# Designing an antibody against an ESAT-6-like protein from Rhodococcus sp. EPR-157

Target sequence: MGEFAVELTDIENLVVRLRDMIDAVDRIVSELDSVASAVLSQWTGSAADAYAAAHADWLTSAHDLTVEITNVRIRAQQAQSSYVDSISTNLKMLGRI

Starting antibody Fv, with heavy and light chains each numbered sequentially: VH: EVQLLESGGDLIQPGGSLRLSCAASGVSLRIQPMSWVRQAPGKGLEWVSIIYPAGTTFYADSVKGRFTISRDNSKNTLYLQMHSLRAEDTAVYYCARVGIRPTLDVWGKGTTVTVSS VL: DIVMTQSPSFLSASVGDRVTITCRASQGIFDHAAWYQQKPGKAPKLLIQAASKLQSGVPSRFSGSGSGTEFTLTISSLQPEDFATYYCQQSIIIPATFGQGTKVEIK

A model of the two together, with the target as the first chain:
Amino acid sequence: MGEFAVELTDIENLVVRLRDMIDAVDRIVSELDSVASAVLSQWTGSAADAYAAAHADWLTSAHDLTVEITNVRIRAQQAQSSYVDSISTNLKMLGRI
Amino acid sequence: EVQLLESGGDLIQPGGSLRLSCAASGVSLRIQPMSWVRQAPGKGLEWVSIIYPAGTTFYADSVKGRFTISRDNSKNTLYLQMHSLRAEDTAVYYCARVGIRPTLDVWGKGTTVTVSS
Amino acid sequence: DIVMTQSPSFLSASVGDRVTITCRASQGIFDHAAWYQQKPGKAPKLLIQAASKLQSGVPSRFSGSGSGTEFTLTISSLQPEDFATYYCQQSIIIPATFGQGTKVEIK
Repeated sequence: MGEFAVELTDIENLVVRLRDMIDAVDRIVSELDSVASAVLSQWTGSAADAYAAAHADWLTSAHDLTVEITNVRIRAQQAQSSYVDSISTNLKMLGRI
Repeated sequence: EVQLLESGGDLIQPGGSLRLSCAASGVSLRIQPMSWVRQAPGKGLEWVSIIYPAGTTFYADSVKGRFTISRDNSKNTLYLQMHSLRAEDTAVYYCARVGIRPTLDVWGKGTTVTVSS
Repeated sequence: DIVMTQSPSFLSASVGDRVTITCRASQGIFDHAAWYQQKPGKAPKLLIQAASKLQSGVPSRFSGSGSGTEFTLTISSLQPEDFATYYCQQSIIIPATFGQGTKVEIK
């Protein structure tokens, strides 16, 4: 009983930690998008275009990271539960499978 | 500030075609997932379609094969091309930005499509 | 598809009342639930994401709770501007589905 309760608590803690990671990514994306928008409103030319492209690529990577974190949350729950066929559908929603 | 403005809603006969536009400012559609959501008169919200930065698209079963979501990154404009329109497609159509959670955190004001004979 | 079921569908309340709206998911969605407010003739507005995180500018009288399959939106002291229709949404799988809505009207 105590060993089982510890394992369940560990999985519950993992799921909470993964939520905290999504929260952190969300804050960072919001802050960087705000800064990039302000900078690009005052800055033009080939260097500004290169920065805008790099920023766009980074935001795409941030979205991908959130998908992967969500997949890890789902797999952690599957280790405790038998039947969540909808996990592959979540990947389709984010466009990554 | 991010702003979304839909246009192209009209009164059209069943079987007709229509293209909706969503002009975006304060955000690049190249990097943001975008969605169309509709609301029939007196009814709830229905997710219609989504387009991801890499170009992957998804559709509700009710519109699959008839509607096409696309974007023009040079004009920073999202589109919904609708064909074979039916009475049940009558709704206010919203475009929305999909956040990383992915909730709909910015909405346009909507454009009305009415399909009747 | 994940079905989101709201209750009640309609709620009559007075200014100052505590209002609770419930949303149940047909399967577990962790904390991937959101709440939207829609006033007549307006676009929906995101109030809460991740079950409990208030969006910037949303008054503190709004709160969200829940995880798994049961989610609650609470308005601690109803104000005149809060009379609207409220929707829950699951945001974990496609199709992203909304509850049928709860209309909150003045008593």

All structures and outcomes here are computed predictions, not measurements.

## Light D31A and I92L

Problem: How do light D31A (CDR-L1) and I92L (CDR-L3) affect the starting design?

Solution: The variant ranks worse and is dropped. Light D31 forms salt bridges with target R19 and R73, which alanine cannot make, while I92 only grazes the target. Losing the charge is a plausible cause, but the variant has no reliable pose and neither mutation is tested alone.

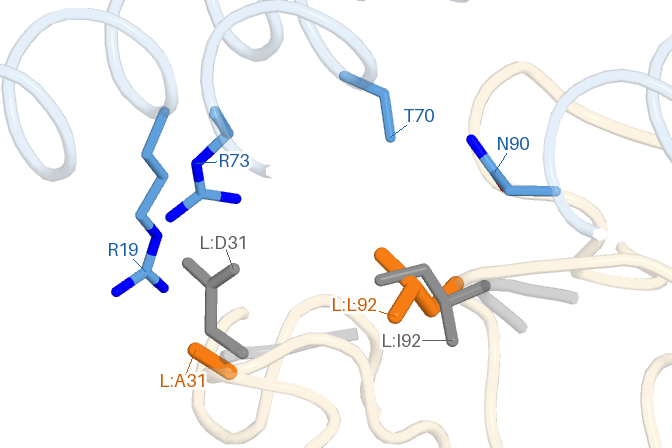
Light D31A and I92L, overlaid on the earlier pose near target R19, T70, R73 and N90, with old side chains gray, new ones orange and target residues blue. Here and below, any dashes link polar atoms that lie close in one sampled model; the discussion ignores those that don't recur across predictions.

## Heavy P33F

Problem: What does the aromatic ring of heavy P33F do in CDR-H1?

Solution: The ranking is essentially unchanged, so the parent sequence stays. Proline packs against target H63, and phenylalanine reaches L59 as well. The pose shifts, however: heavy R30 gains a salt bridge with target D49, while heavy I31 trades target A56 and L59 for L40. Gains and losses may cancel.

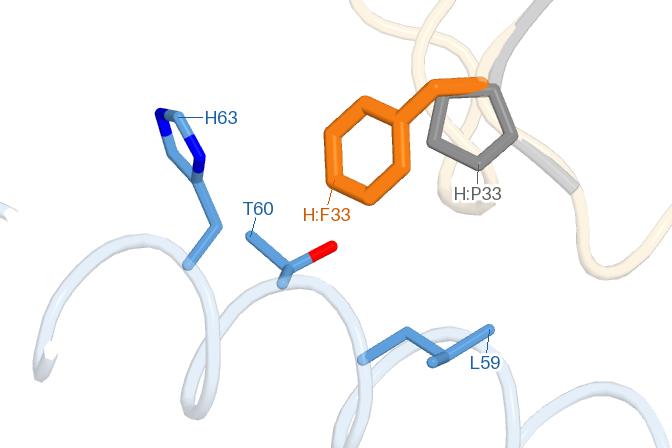
Heavy P33F near target L59, T60 and H63, with the old binder overlaid on the new pose.

## Heavy Q32N and G99L

Problem: How does heavy Q32N (CDR-H1) fare together with G99L (CDR-H3)?

Solution: The pair is predicted to be harmful and is discarded. Heavy Q32 only brushes target L59, and G99 only brushes target H63. With no dependable pose for the variant, contacts cannot explain the result.

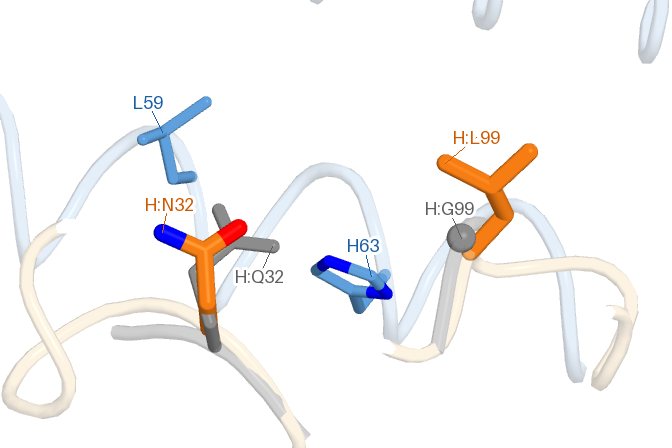
Heavy Q32N and G99L, overlaid on the earlier pose near target L59 and H63.

## Light D31E

Problem: Does lengthening the acidic side chain with light D31E matter?

Solution: The modelled interaction gets stronger, and this variant becomes the parent sequence. Glutamate keeps the packing on target R19 and the salt bridge with R73, though it gives up the bridge with R19. Heavy I100 also gains contact with target A62. The extra reach may let the acid meet R73 more comfortably.

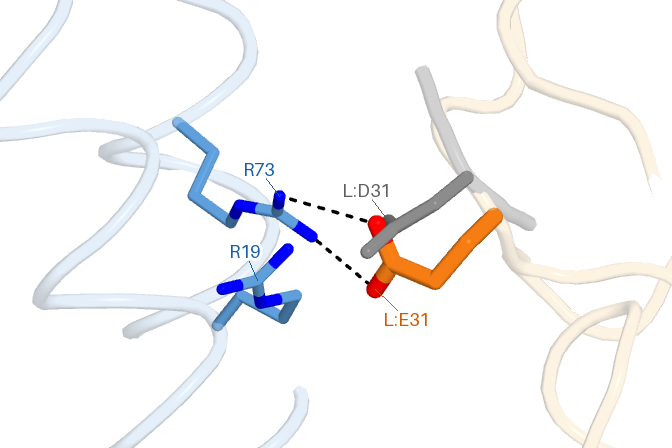
Light D31E beside target R19 and R73.

## Heavy R101K

Problem: What follows when heavy R101K exchanges one positive residue for another in CDR-H3?

Solution: The variant scores below the parent sequence and is set aside. Arginine forms salt bridges with both target D23 and D26. Lysine adds packing on target I22 but bridges only to D23. Arginine's broad guanidinium group probably spans the two acids better than lysine's single amino group.

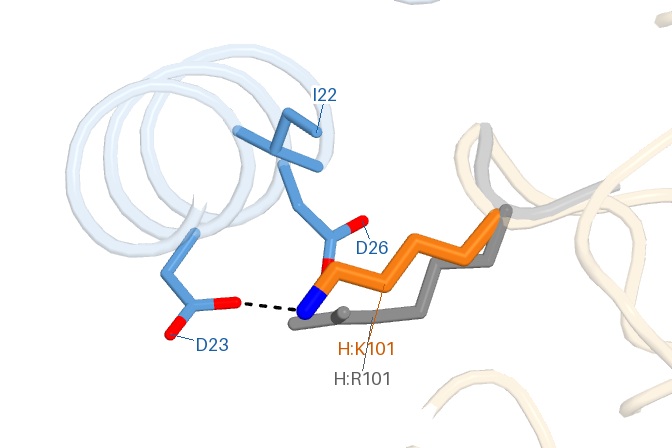
Heavy R101K beside target I22, D23 and D26.

## Heavy P102L, light A33L and A96L

Problem: What is the effect of three leucines, heavy P102L (CDR-H3), light A33L (CDR-L1) and light A96L (CDR-L3)?

Solution: Together they are predicted to be helpful, and all three enter the parent sequence. None of these positions touches the target consistently before or after, so contacts do not explain the gain. The leucines might support the loops from within, but their separate contributions are unknown.

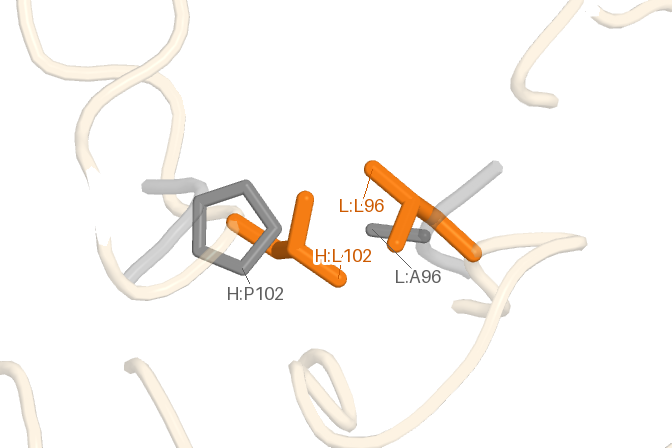
Heavy P102L and light A96L, with no target residue close enough to draw.

## Light E31D and H32N

Problem: How does CDR-L1 respond to light E31D with H32N?

Solution: The modelled interaction gets much weaker, and neither mutation is kept. Aspartate preserves the salt bridge with target R73 but loses the packing on R19. Asparagine barely reaches R73, to which histidine forms a hydrogen bond. Heavy I100 also loses target V25. Shortening both neighbours may loosen the loop's hold on the two arginines.

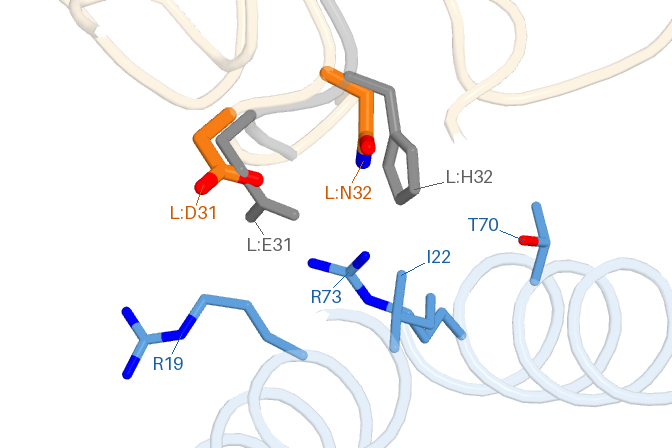
Light E31D and H32N near target R19, I22, T70 and R73.

## Light H32A

Problem: What happens when light H32A removes the imidazole ring?

Solution: This variant ranks worse, so histidine stays. The hydrogen bond to target R73 disappears, and alanine makes no lasting contact in its place. This single mutation suggests that histidine contributes, through that bond or by filling the space beside R73.

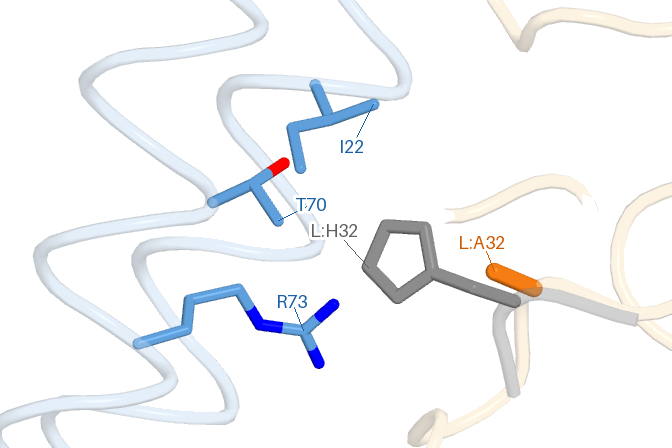
Light H32A near target I22, T70 and R73.

## Heavy R101S

Problem: How does a small, neutral side chain perform in heavy R101S?

Solution: It scores far below the parent sequence and is rejected. The salt bridges from this position to target D23 and D26 both vanish, and serine only skims D26. Heavy I100 loses target V25, and a salt bridge gained between light K53 and target D23 does not compensate. As with lysine, the acidic patch seems to prefer arginine.

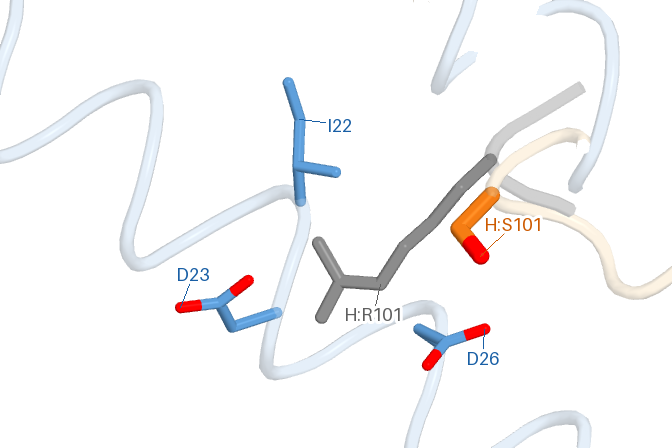
Heavy R101S near target I22, D23 and D26.

## Heavy P33Y

Problem: What does heavy P33Y, a ring bearing a hydroxyl, bring to CDR-H1?

Solution: The mutation is predicted to be harmful and is not retained. Tyrosine packs on target H63, as proline does, and adds a hydrogen bond to D64, but heavy Q32 loses its hydrogen bond to target D33. Since phenylalanine is tolerated here, accommodating the hydroxyl may be the difficulty.

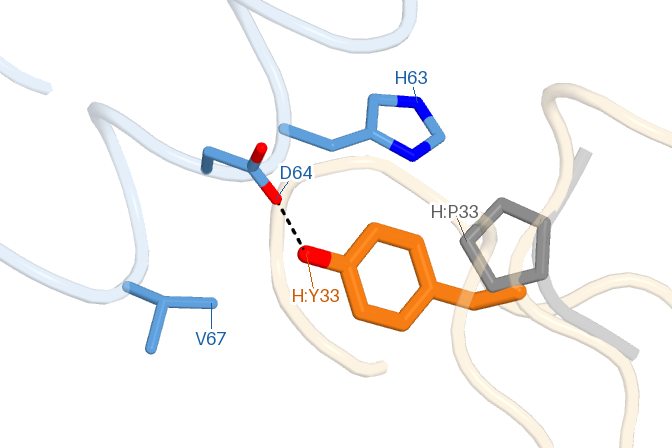
Heavy P33Y near target H63, D64 and V67, with the old binder overlaid on the new pose.

## Heavy R101E, light F30L and H32F

Problem: What comes of a charge reversal, heavy R101E, combined with light F30L and H32F in CDR-L1?

Solution: The modelled interaction weakens, leaving the parent sequence unchanged. The pose shifts, and heavy E101 forms a salt bridge with target R19 but lies near the like charges of D23 and D26. Light L30 loses target V15, and light F32 packs on target T70 instead of hydrogen bonding to R73. Any of these changes could contribute.

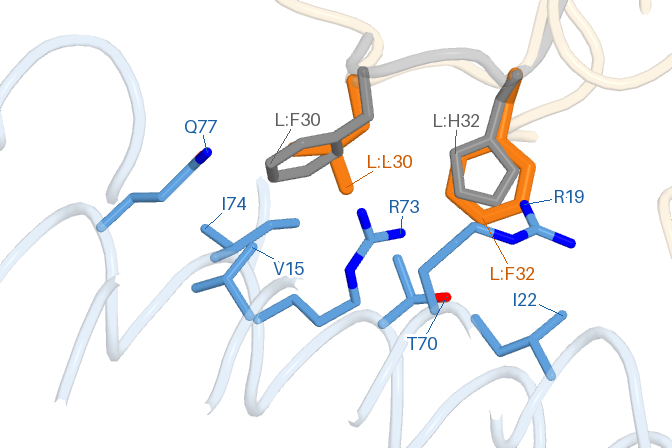
Light F30L and H32F near target V15, R19, I22, T70, R73, I74 and Q77.

## Light F30L and I92L

Problem: How do two hydrophobic swaps, light F30L and I92L, compare with the parent sequence?

Solution: They rank worse and are dropped. Light F30 covers target V15, R73, I74 and Q77, whereas the smaller leucine misses V15. Either residue at light 92 packs on target T70 and I74. The lost V15 contact is the visible suspect, although the altered branching at 92 could also matter.

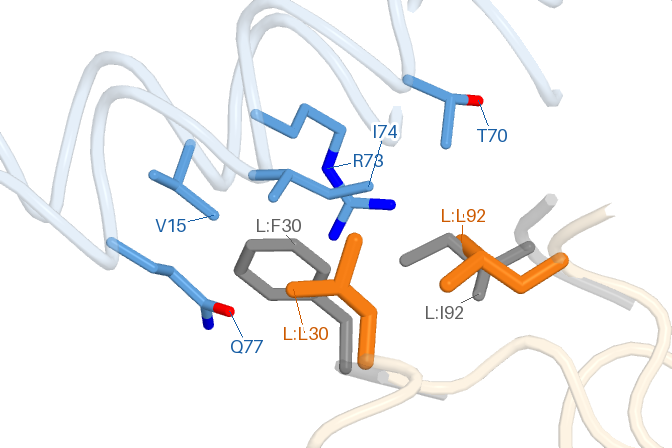
Light F30L and I92L near target V15, T70, R73, I74 and Q77.

## Heavy R30W and Y52F

Problem: What do heavy R30W (CDR-H1) and Y52F (CDR-H2) do together?

Solution: The variant scores below the parent sequence and goes no further. Tryptophan packs on target A52 but gives up arginine's salt bridge with D49. Heavy 52 packs on target H63 with or without its hydroxyl. The missing charge pair is a likely explanation, though neither mutation is isolated.

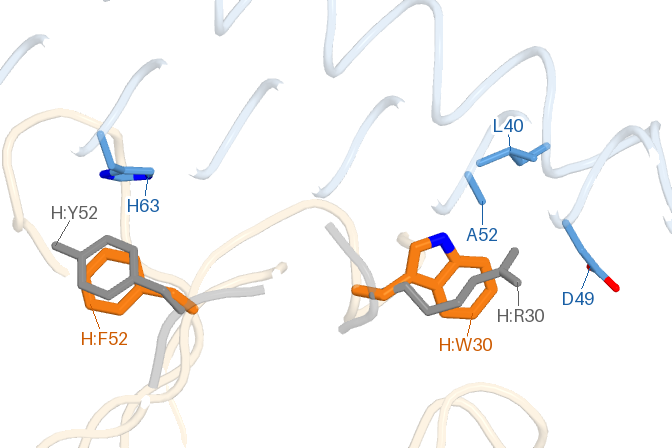
Heavy R30W and Y52F near target L40, D49, A52 and H63.

## Heavy P33F and G99K

Problem: How does heavy P33F behave when paired with heavy G99K?

Solution: The pair ranks better, and both mutations join the parent sequence. Phenylalanine again packs on target L59 and H63, while lysine only grazes target D26 and S30. Heavy I31 gains target L40 and A52, and heavy Y52 hydrogen bonds to target H63. Light H32 loses its bond to target R73, and light I92 loses target I74. Improved heavy-chain seating may outweigh these losses. P33F alone is neutral in the starting design, but the background now differs, so G99K cannot take sole credit.

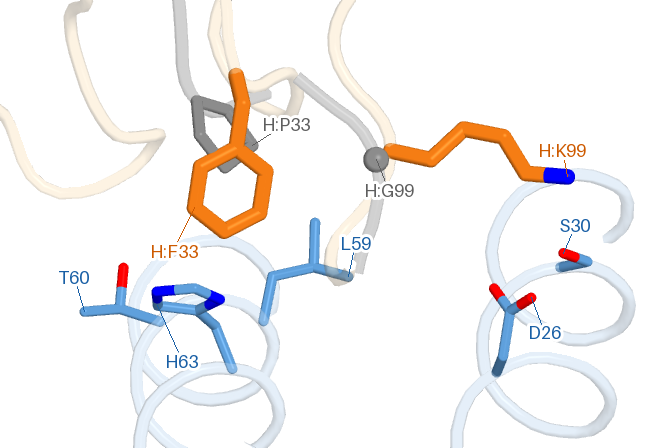
Heavy P33F and G99K near target D26, S30, L59, T60 and H63.

## Heavy F33P and L102P, light E31D

Problem: What happens when heavy F33P, heavy L102P and light E31D restore three starting residues?

Solution: The modelled interaction becomes far weaker, and the parent sequence stands. Heavy F33 and L102 both pack on target H63, and neither proline does. Hydrogen bonds to H63 from heavy Y52 and the heavy I100 backbone also go, as does the salt bridge from heavy R101 to target D26. Light D31 still pairs with target R73 but sits near the like charge of D23. Light H32 regains its bond to R73, yet the combined losses appear to dominate.

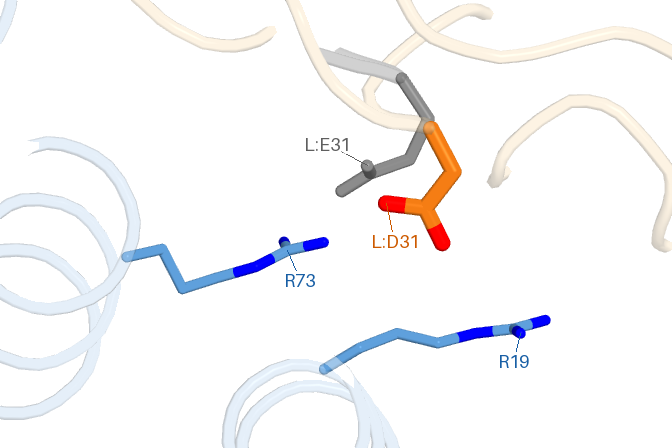
Light E31D beside target R19 and R73.

## The resulting design

The best design carries heavy P33F, G99K and P102L with light D31E, A33L and A96L. It ranks far better than the start, with a confidently predicted interface.

Its sequence: VH: EVQLLESGGDLIQPGGSLRLSCAASGVSLRIQFMSWVRQAPGKGLEWVSIIYPAGTTFYADSVKGRFTISRDNSKNTLYLQMHSLRAEDTAVYYCARVKIRLTLDVWGKGTTVTVSS VL: DIVMTQSPSFLSASVGDRVTITCRASQGIFEHLAWYQQKPGKAPKLLIQAASKLQSGVPSRFSGSGSGTEFTLTISSLQPEDFATYYCQQSIIIPLTFGQGTKVEIK

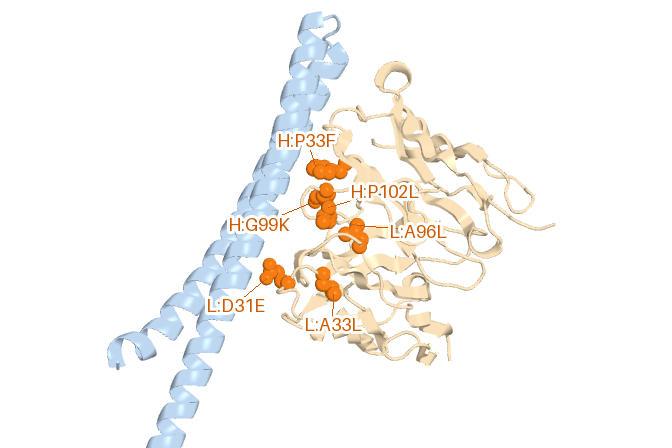
The whole final complex, with the target pale blue, the binder pale orange and side chains that differ from the start as orange spheres.

## What the predictions favor

This helical site favors matched charges alongside hydrophobic packing. The clearest preferences are arginine at heavy 101, spanning target D23 and D26, and glutamate at light 31, pairing with target R73 and packing on R19. Histidine beats alanine at light 32, although its hydrogen bond is absent from the best design.

Evidence from combined mutations supports a positive residue at heavy 30 for target D49 and a large ring at light 30 for target V15, R73, I74 and Q77. It also supports surrounding target H63 with heavy F33, Y52 and L102. Heavy I31 and I100 supply further hydrophobic packing but are never varied.

The predictions argue against lysine or serine at heavy 101, tyrosine at heavy 33, shorter side chains at light 30 to 32, and acids placed close to target D23 or D26.